# Mutating a minibinder against a Lon N-terminal domain-containing protein

The target is a Lon N-terminal domain-containing protein from Actinomycetota, possibly a single domain of it: MRELPMFPLGSVLFPHMVLPLHVFEPRYRALVQDVLDGDGEFGVVLISRGHEVGGGDVRTDVGTVARVIQAEPLDEDRWFVIAVGTRRIRVEGWLPDDPYPRAEVADLDDDPVGPEIDEHLARLGPQLRRVLALQAELGQDNVPATFEFTEDPAVAGWQAAVLSPLTPYDAQQVLVTGDPVARLELVAELLSDAEETLRLQLQQEG

The starting design is a minibinder of 75 residues: GMTFKQAIIYLSVLLAKALSGEMSKEEVEELLEFVKRLEKRMGNKKEDFIQGGPIKAKEYFELMQKVLEKLIEKF

A model of the two together, with the target as the first chain:
Amino acid sequence: MRELPMFPLGSVLFPHMVLPLHVFEPRYRALVQDVLDGDGEFGVVLISRGHEVGGGDVRTDVGTVARVIQAEPLDEDRWFVIAVGTRRIRVEGWLPDDPYPRAEVADLDDDPVGPEIDEHLARLGPQLRRVLALQAELGQDNVPATFEFTEDPAVAGWQAAVLSPLTPYDAQQVLVTGDPVARLELVAELLSDAEETLRLQLQQEG
Amino acid sequence: GMTFKQAIIYLSVLLAKALSGEMSKEEVEELLEFVKRLEKRMGNKKEDFIQGGPIKAKEYFELMQKVLEKLIEKF
């Protein structure tokens, strides 16, 4: 268990996902400086409930460690940071801000990727490509349906989650699932729901 | 056409593949040229939001180019 600077965000960071981050608040500029002076790492958790009056943000307790790849000052008051998600973490306890959020965290290990993962990815790929194609027909933001997974099946599983049209809450559920096969099954279920919705939208617009 | 938000998602996947060693030098060079073309096409768009607040698309694409250039040097 270790202390880690934390950057709560309105979206989920997956392992192996690239995170571009615009940093302008004084407390988070301090986070960037401390991270760069240290081991280059900070934690990301989802803000699960926004702006309740007087209550502040509500945060999830499973997140991802981000490692800074590149940080550039945009001007005197702003940083642009490129980071990559590495490993999942659990927040064991929040510490007082100083001046940015801080937490004691523990690494969350995934179960090993077994041989059955390839079969799940083989079924998921066409499913994801259908959803991406439907989104393109509707003019929605997403990537071309011709994408291809990376060769490493553990990374490919996270790529599938990144490319899937998930709400932040669904993305959080994918993140918390430590069994890679169960995670892909969840993504497949969410894609099936998305496909049904997109087909209905296309019928209404068609 | 591809929007800035779509470009961010797509480049996130491609950069992850490049960082994992899954791309040849030639593929990373092609990705760099793709990013340069995206910058020319949409770099002047002003109000695209990414994590932490709005930035100019040009600033994002310039930083992505620096990342890819460093990676190419490591081959």

The site has two parts. Target strands carrying V18, P20, H22, Q70, E72, F80 and I82 mainly face the binder's helix 3 and the loop before it. Target loop residues D141 to P144, T150 and E151 face helix 1 and its flanking loops.

All structures and outcomes here are computed predictions, untested by experiment. Each mutant is made from the running best, initially the starting design, and compared with it.

## 1. G52M

G52M leaves the ranking about the same. The binder's loop glycine only grazes target H22 and F24, whereas methionine lies against P20, L21, H22 and F80 and hydrogen-bonds to H22 through its backbone. The extra contact brings no evident advantage, so glycine stays.

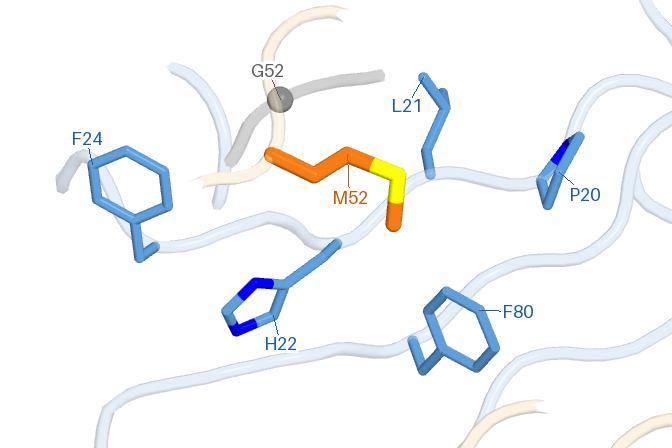
G52M beside target P20, L21, H22 and F80, with the old residue gray, the new one orange and the target blue. Throughout, dashed lines are the polar contacts of just the one model drawn; the text counts only contacts that most of the models share.

## 2. L15F

With L15F, predicted affinity is essentially unchanged. Both side chains rest on target V18 from helix 1, suggesting that leucine already supplies enough hydrophobic surface there. The mutation is not kept.

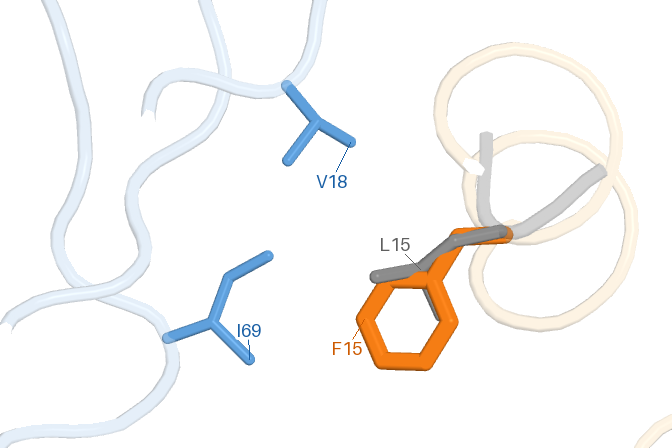
L15F near target V18 and I69.

## 3. G52W

G52W ranks level with the running best. Tryptophan reaches target F7, H22, F24 and E25, far more than glycine can, while several helix 1 contacts rearrange. As with methionine, there seems to be room for bulk but no reward, and the starting design stands.

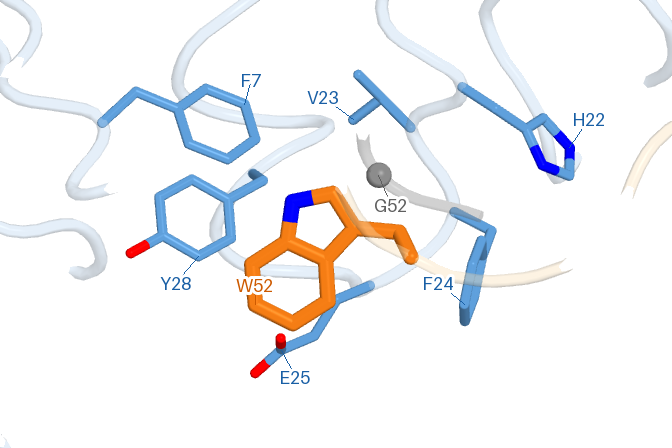
G52W with target F7, H22, F24 and E25.

## 4. Q6I

Q6I is predicted to impair binding. In helix 1, glutamine touches target D141 and N142 and hydrogen-bonds to the N142 backbone. The mutant cannot be placed reliably, so its contacts are unknown. A bulky, branched hydrophobic residue may suit this polar loop poorly, and the mutation is dropped.

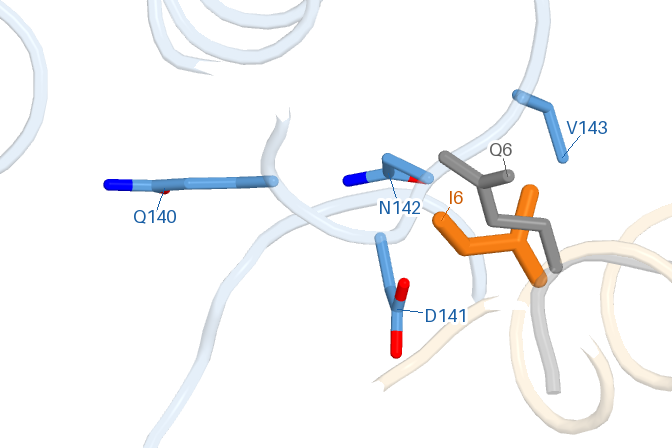
Q6I laid onto the earlier design's pose, beside target Q140, D141, N142 and V143.

## 5. I9K

I9K ranks far higher and becomes the running best. Isoleucine in helix 1 sits against target V143, while lysine only brushes V162, L163 and S164. Elsewhere, binder T3, V13 and A16 gain contacts with target D141, V162 and H16, respectively. Lysine's own contacts do not explain so large a gain, though its positive charge may suit the neighborhood of acidic D141.

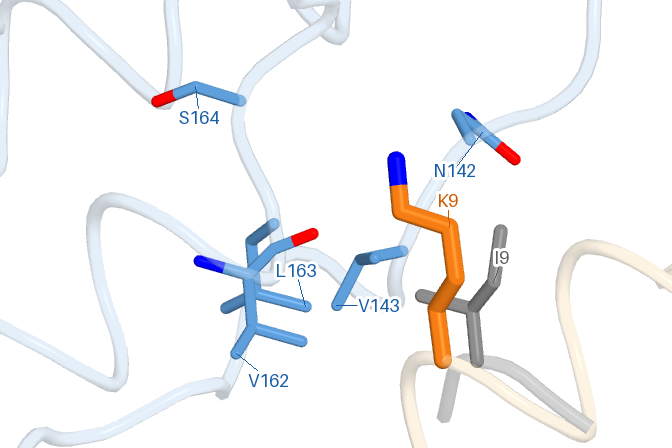
I9K among target V143, V162, L163 and S164.

## 6. K5A

Predicted affinity is lower with K5A. Neither residue at this helix 1 position holds a steady contact with the target, although contacts shift around binder F49 and I50. The cause is unclear, with long-range attraction to the acidic target one possibility. Lysine is retained.

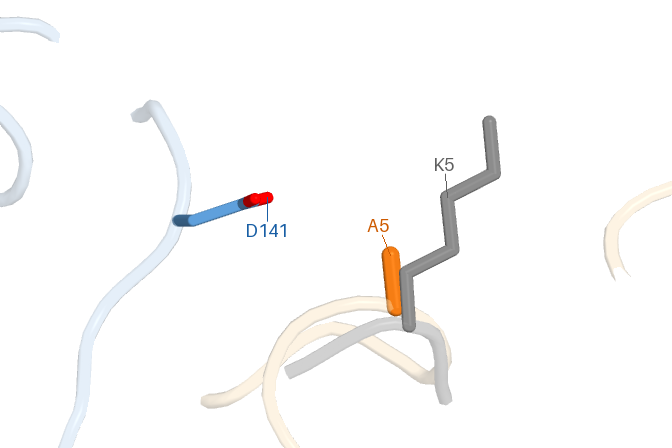
K5A near target D141.

## 7. L63N

L63N makes little difference to the ranking. Leucine in helix 3 spans target Q70, E72, F80, V81 and I82, of which asparagine keeps only F80. New contacts elsewhere, including binder I50 with target H22 and F80, may compensate, or leucine's broad contact may contribute little. The running best is unchanged.

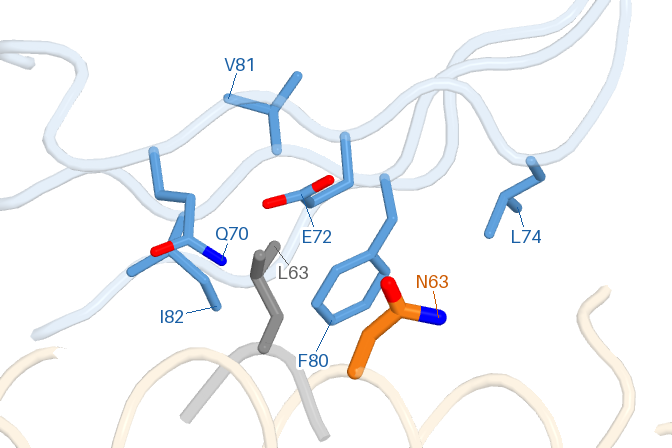
L63N facing target Q70, E72, F80, V81 and I82.

## 8. G52T+K66N

G52T+K66N is much less likely to bind, by the model, and is discarded. Threonine touches target H22 but lacks the backbone hydrogen bonds that glycine makes to it in the running best. In helix 3, asparagine gives up lysine's salt bridge to target E72. Either loss could matter, and this mutant cannot separate them.

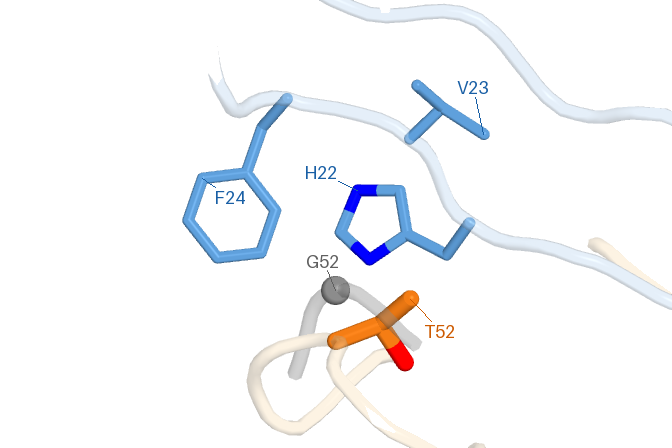
G52T beside target H22, V23 and F24.

## 9. E22P+Y60Q

E22P+Y60Q ranks far lower. Proline removes the hydrogen bond from the binder's loop to target T150. In helix 3, tyrosine covers target P20, F80 and I82, whereas glutamine reaches only F80. Uncovering this hydrophobic patch is a plausible cost, but the proline may share responsibility. Neither mutation is kept.

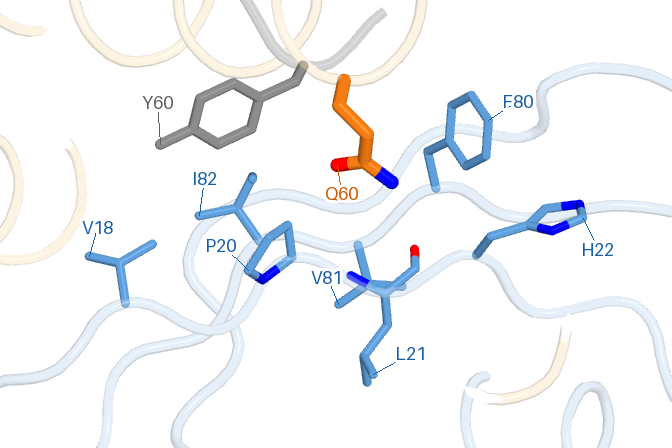
Y60Q over target V18, P20, F80 and I82.

## 10. I50P

I50P is predicted to improve binding and joins I9K in the running best. Proline preserves isoleucine's contact with target L9 and adds a main-chain hydrogen bond with target H22. Because its ring restricts the backbone, proline may hold the binder's loop in a shape suited to pairing with that strand. Binder M64 also gains contact with target I82.

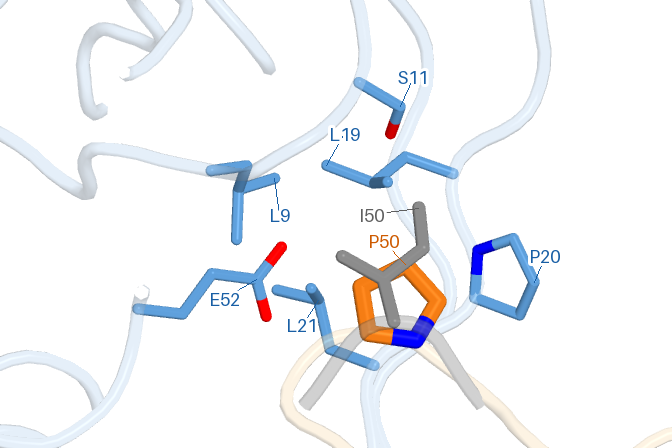
I50P near target L9, P20 and L21.

## 11. F49V

Predicted affinity is far lower with F49V. Phenylalanine in the binder's loop lies against target P20 and F80; valine leaves both and touches H22 instead. Binder G52 also loses a backbone hydrogen bond to target H22. Valine is probably too short to replace the aromatic ring, and phenylalanine stays.

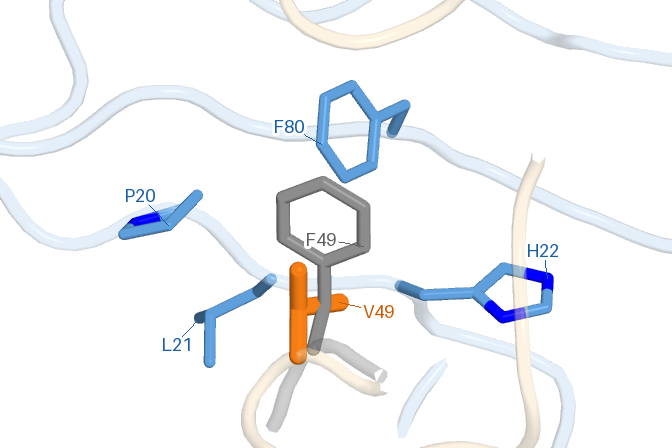
F49V with target P20, L21, H22 and F80.

## 12. K70R

K70R has no clear effect on predicted binding. Both long, positively charged side chains hydrogen-bond from helix 3 to target Q70, so they appear interchangeable here. The running best keeps lysine.

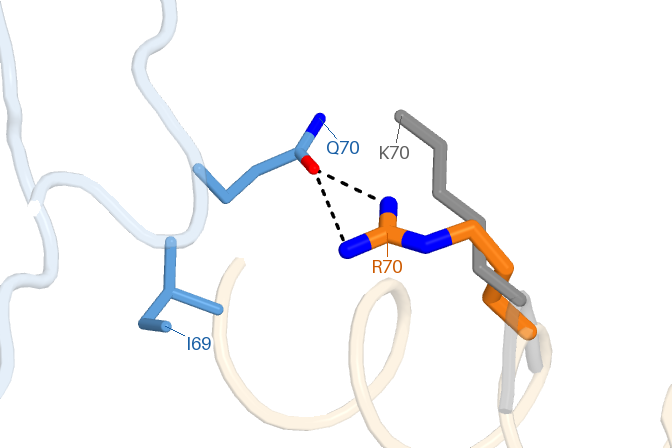
K70R beside target I69 and Q70.

## 13. F49P

F49P ranks lower and is set aside. Phenylalanine's packing against target P20 and F80 gives way to glancing contact with H22 and F80, and binder P50 loses its main-chain bond to target H22. Together with F49V, this suggests that a large ring both covers the patch and helps position the loop.

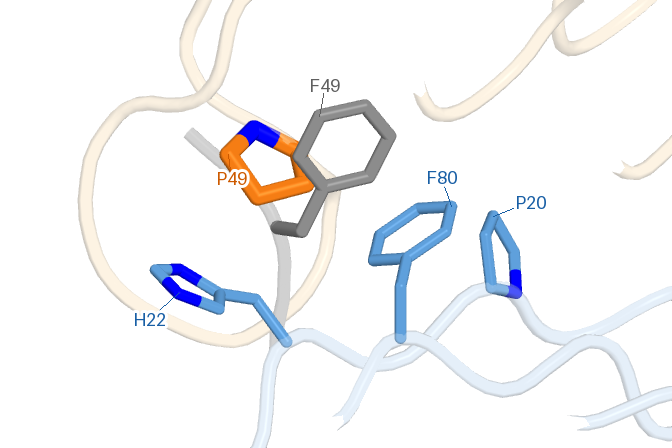
F49P near target P20, H22 and F80.

## 14. S12N

By the model, S12N is about as likely to bind as the running best. From helix 1, serine and asparagine each touch target V18 and hydrogen-bond to its backbone. Either small polar residue seems adequate, and serine remains.

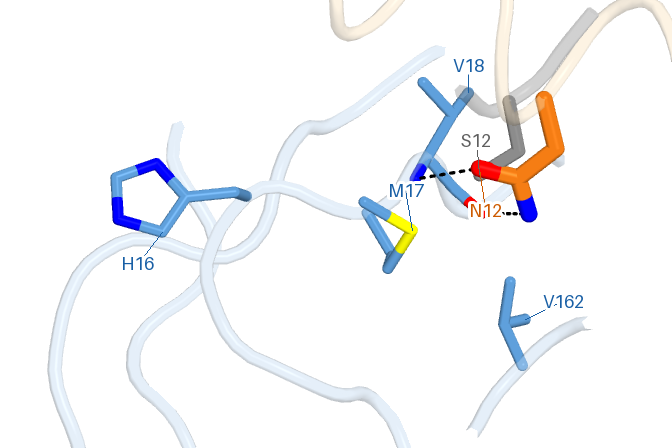
S12N with target H16, M17 and V18.

## 15. Q6A+Y60F

Q6A+Y60F ranks higher and becomes the running best. Alanine gives up glutamine's hydrogen bond but touches target D141, N142 and V143. The backbones of binder G1 and T3 now bond to target N142, and binder K9 forms a salt bridge with target D141. A small residue may let this end settle in a way isoleucine would not.

Phenylalanine keeps tyrosine's contacts with target P20, F80 and I82 and adds V18, so the hydroxyl appears dispensable. Neither mutation is tested alone, and the gain belongs to the pair.

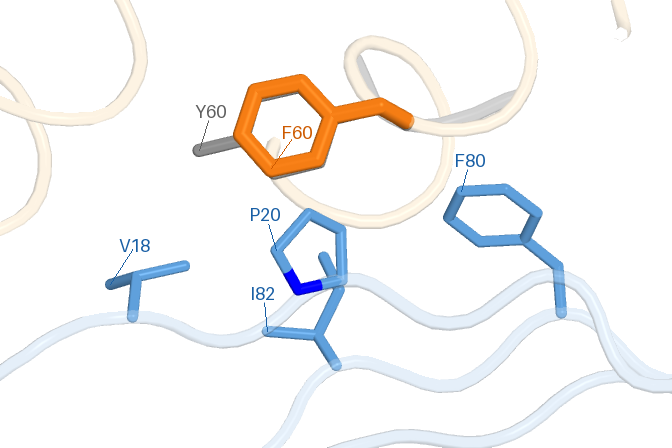
Y60F over target V18, P20, F80 and I82.

## 16. L63V

The ranking holds about steady with L63V. Valine in helix 3 loses target V81 but keeps Q70, E72, F80 and I82. Like L63N, this points to a tolerant position, and the mutation is not carried forward.

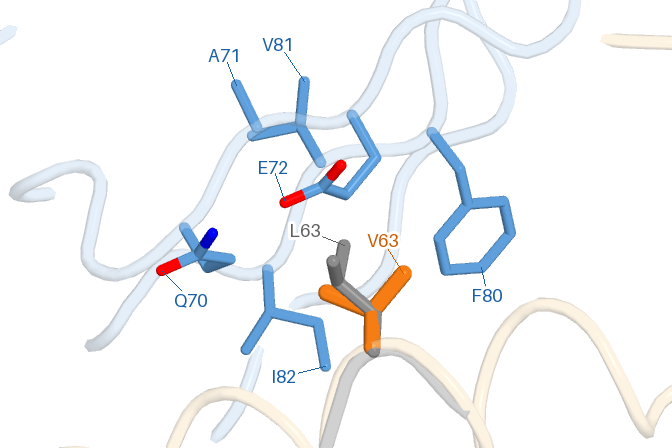
L63V facing target Q70, E72, F80, V81 and I82.

## What the target wants from a binder

The best design overall, Q6A+I9K+I50P+Y60F, ranks far higher than the start and has a confidently predicted interface.

Its sequence is: GMTFKAAIKYLSVLLAKALSGEMSKEEVEELLEFVKRLEKRMGNKKEDFPQGGPIKAKEFFELMQKVLEKLIEKF

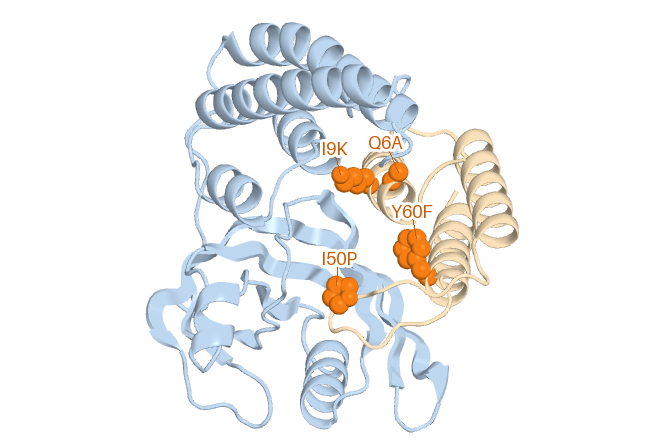
The final complex, with the target pale blue, the binder pale orange and side chains that differ from the start as orange spheres.

On the target's strands, the predictions favor aromatic rings at binder positions 49 and 60, covering the hydrophobic surface around target P20 and F80. The evidence is direct for position 49, but comes only from paired mutations for 60. They also favor proline at binder position 50, where the backbone pairs with target H22.

Near the target's D141 loop, the predictions favor lysine at binder positions 9 and 5, although the latter makes no steady contact. Alanine at position 6 is favored in combination with binder F60.

Changes to avoid in the binder are isoleucine at 6, alanine at 5, valine or proline at 49, and the pairs G52T+K66N and E22P+Y60Q. Positions 12, 15, 63 and 70 tolerate the replacements tried, while methionine or tryptophan at 52 adds contact without raising predicted affinity.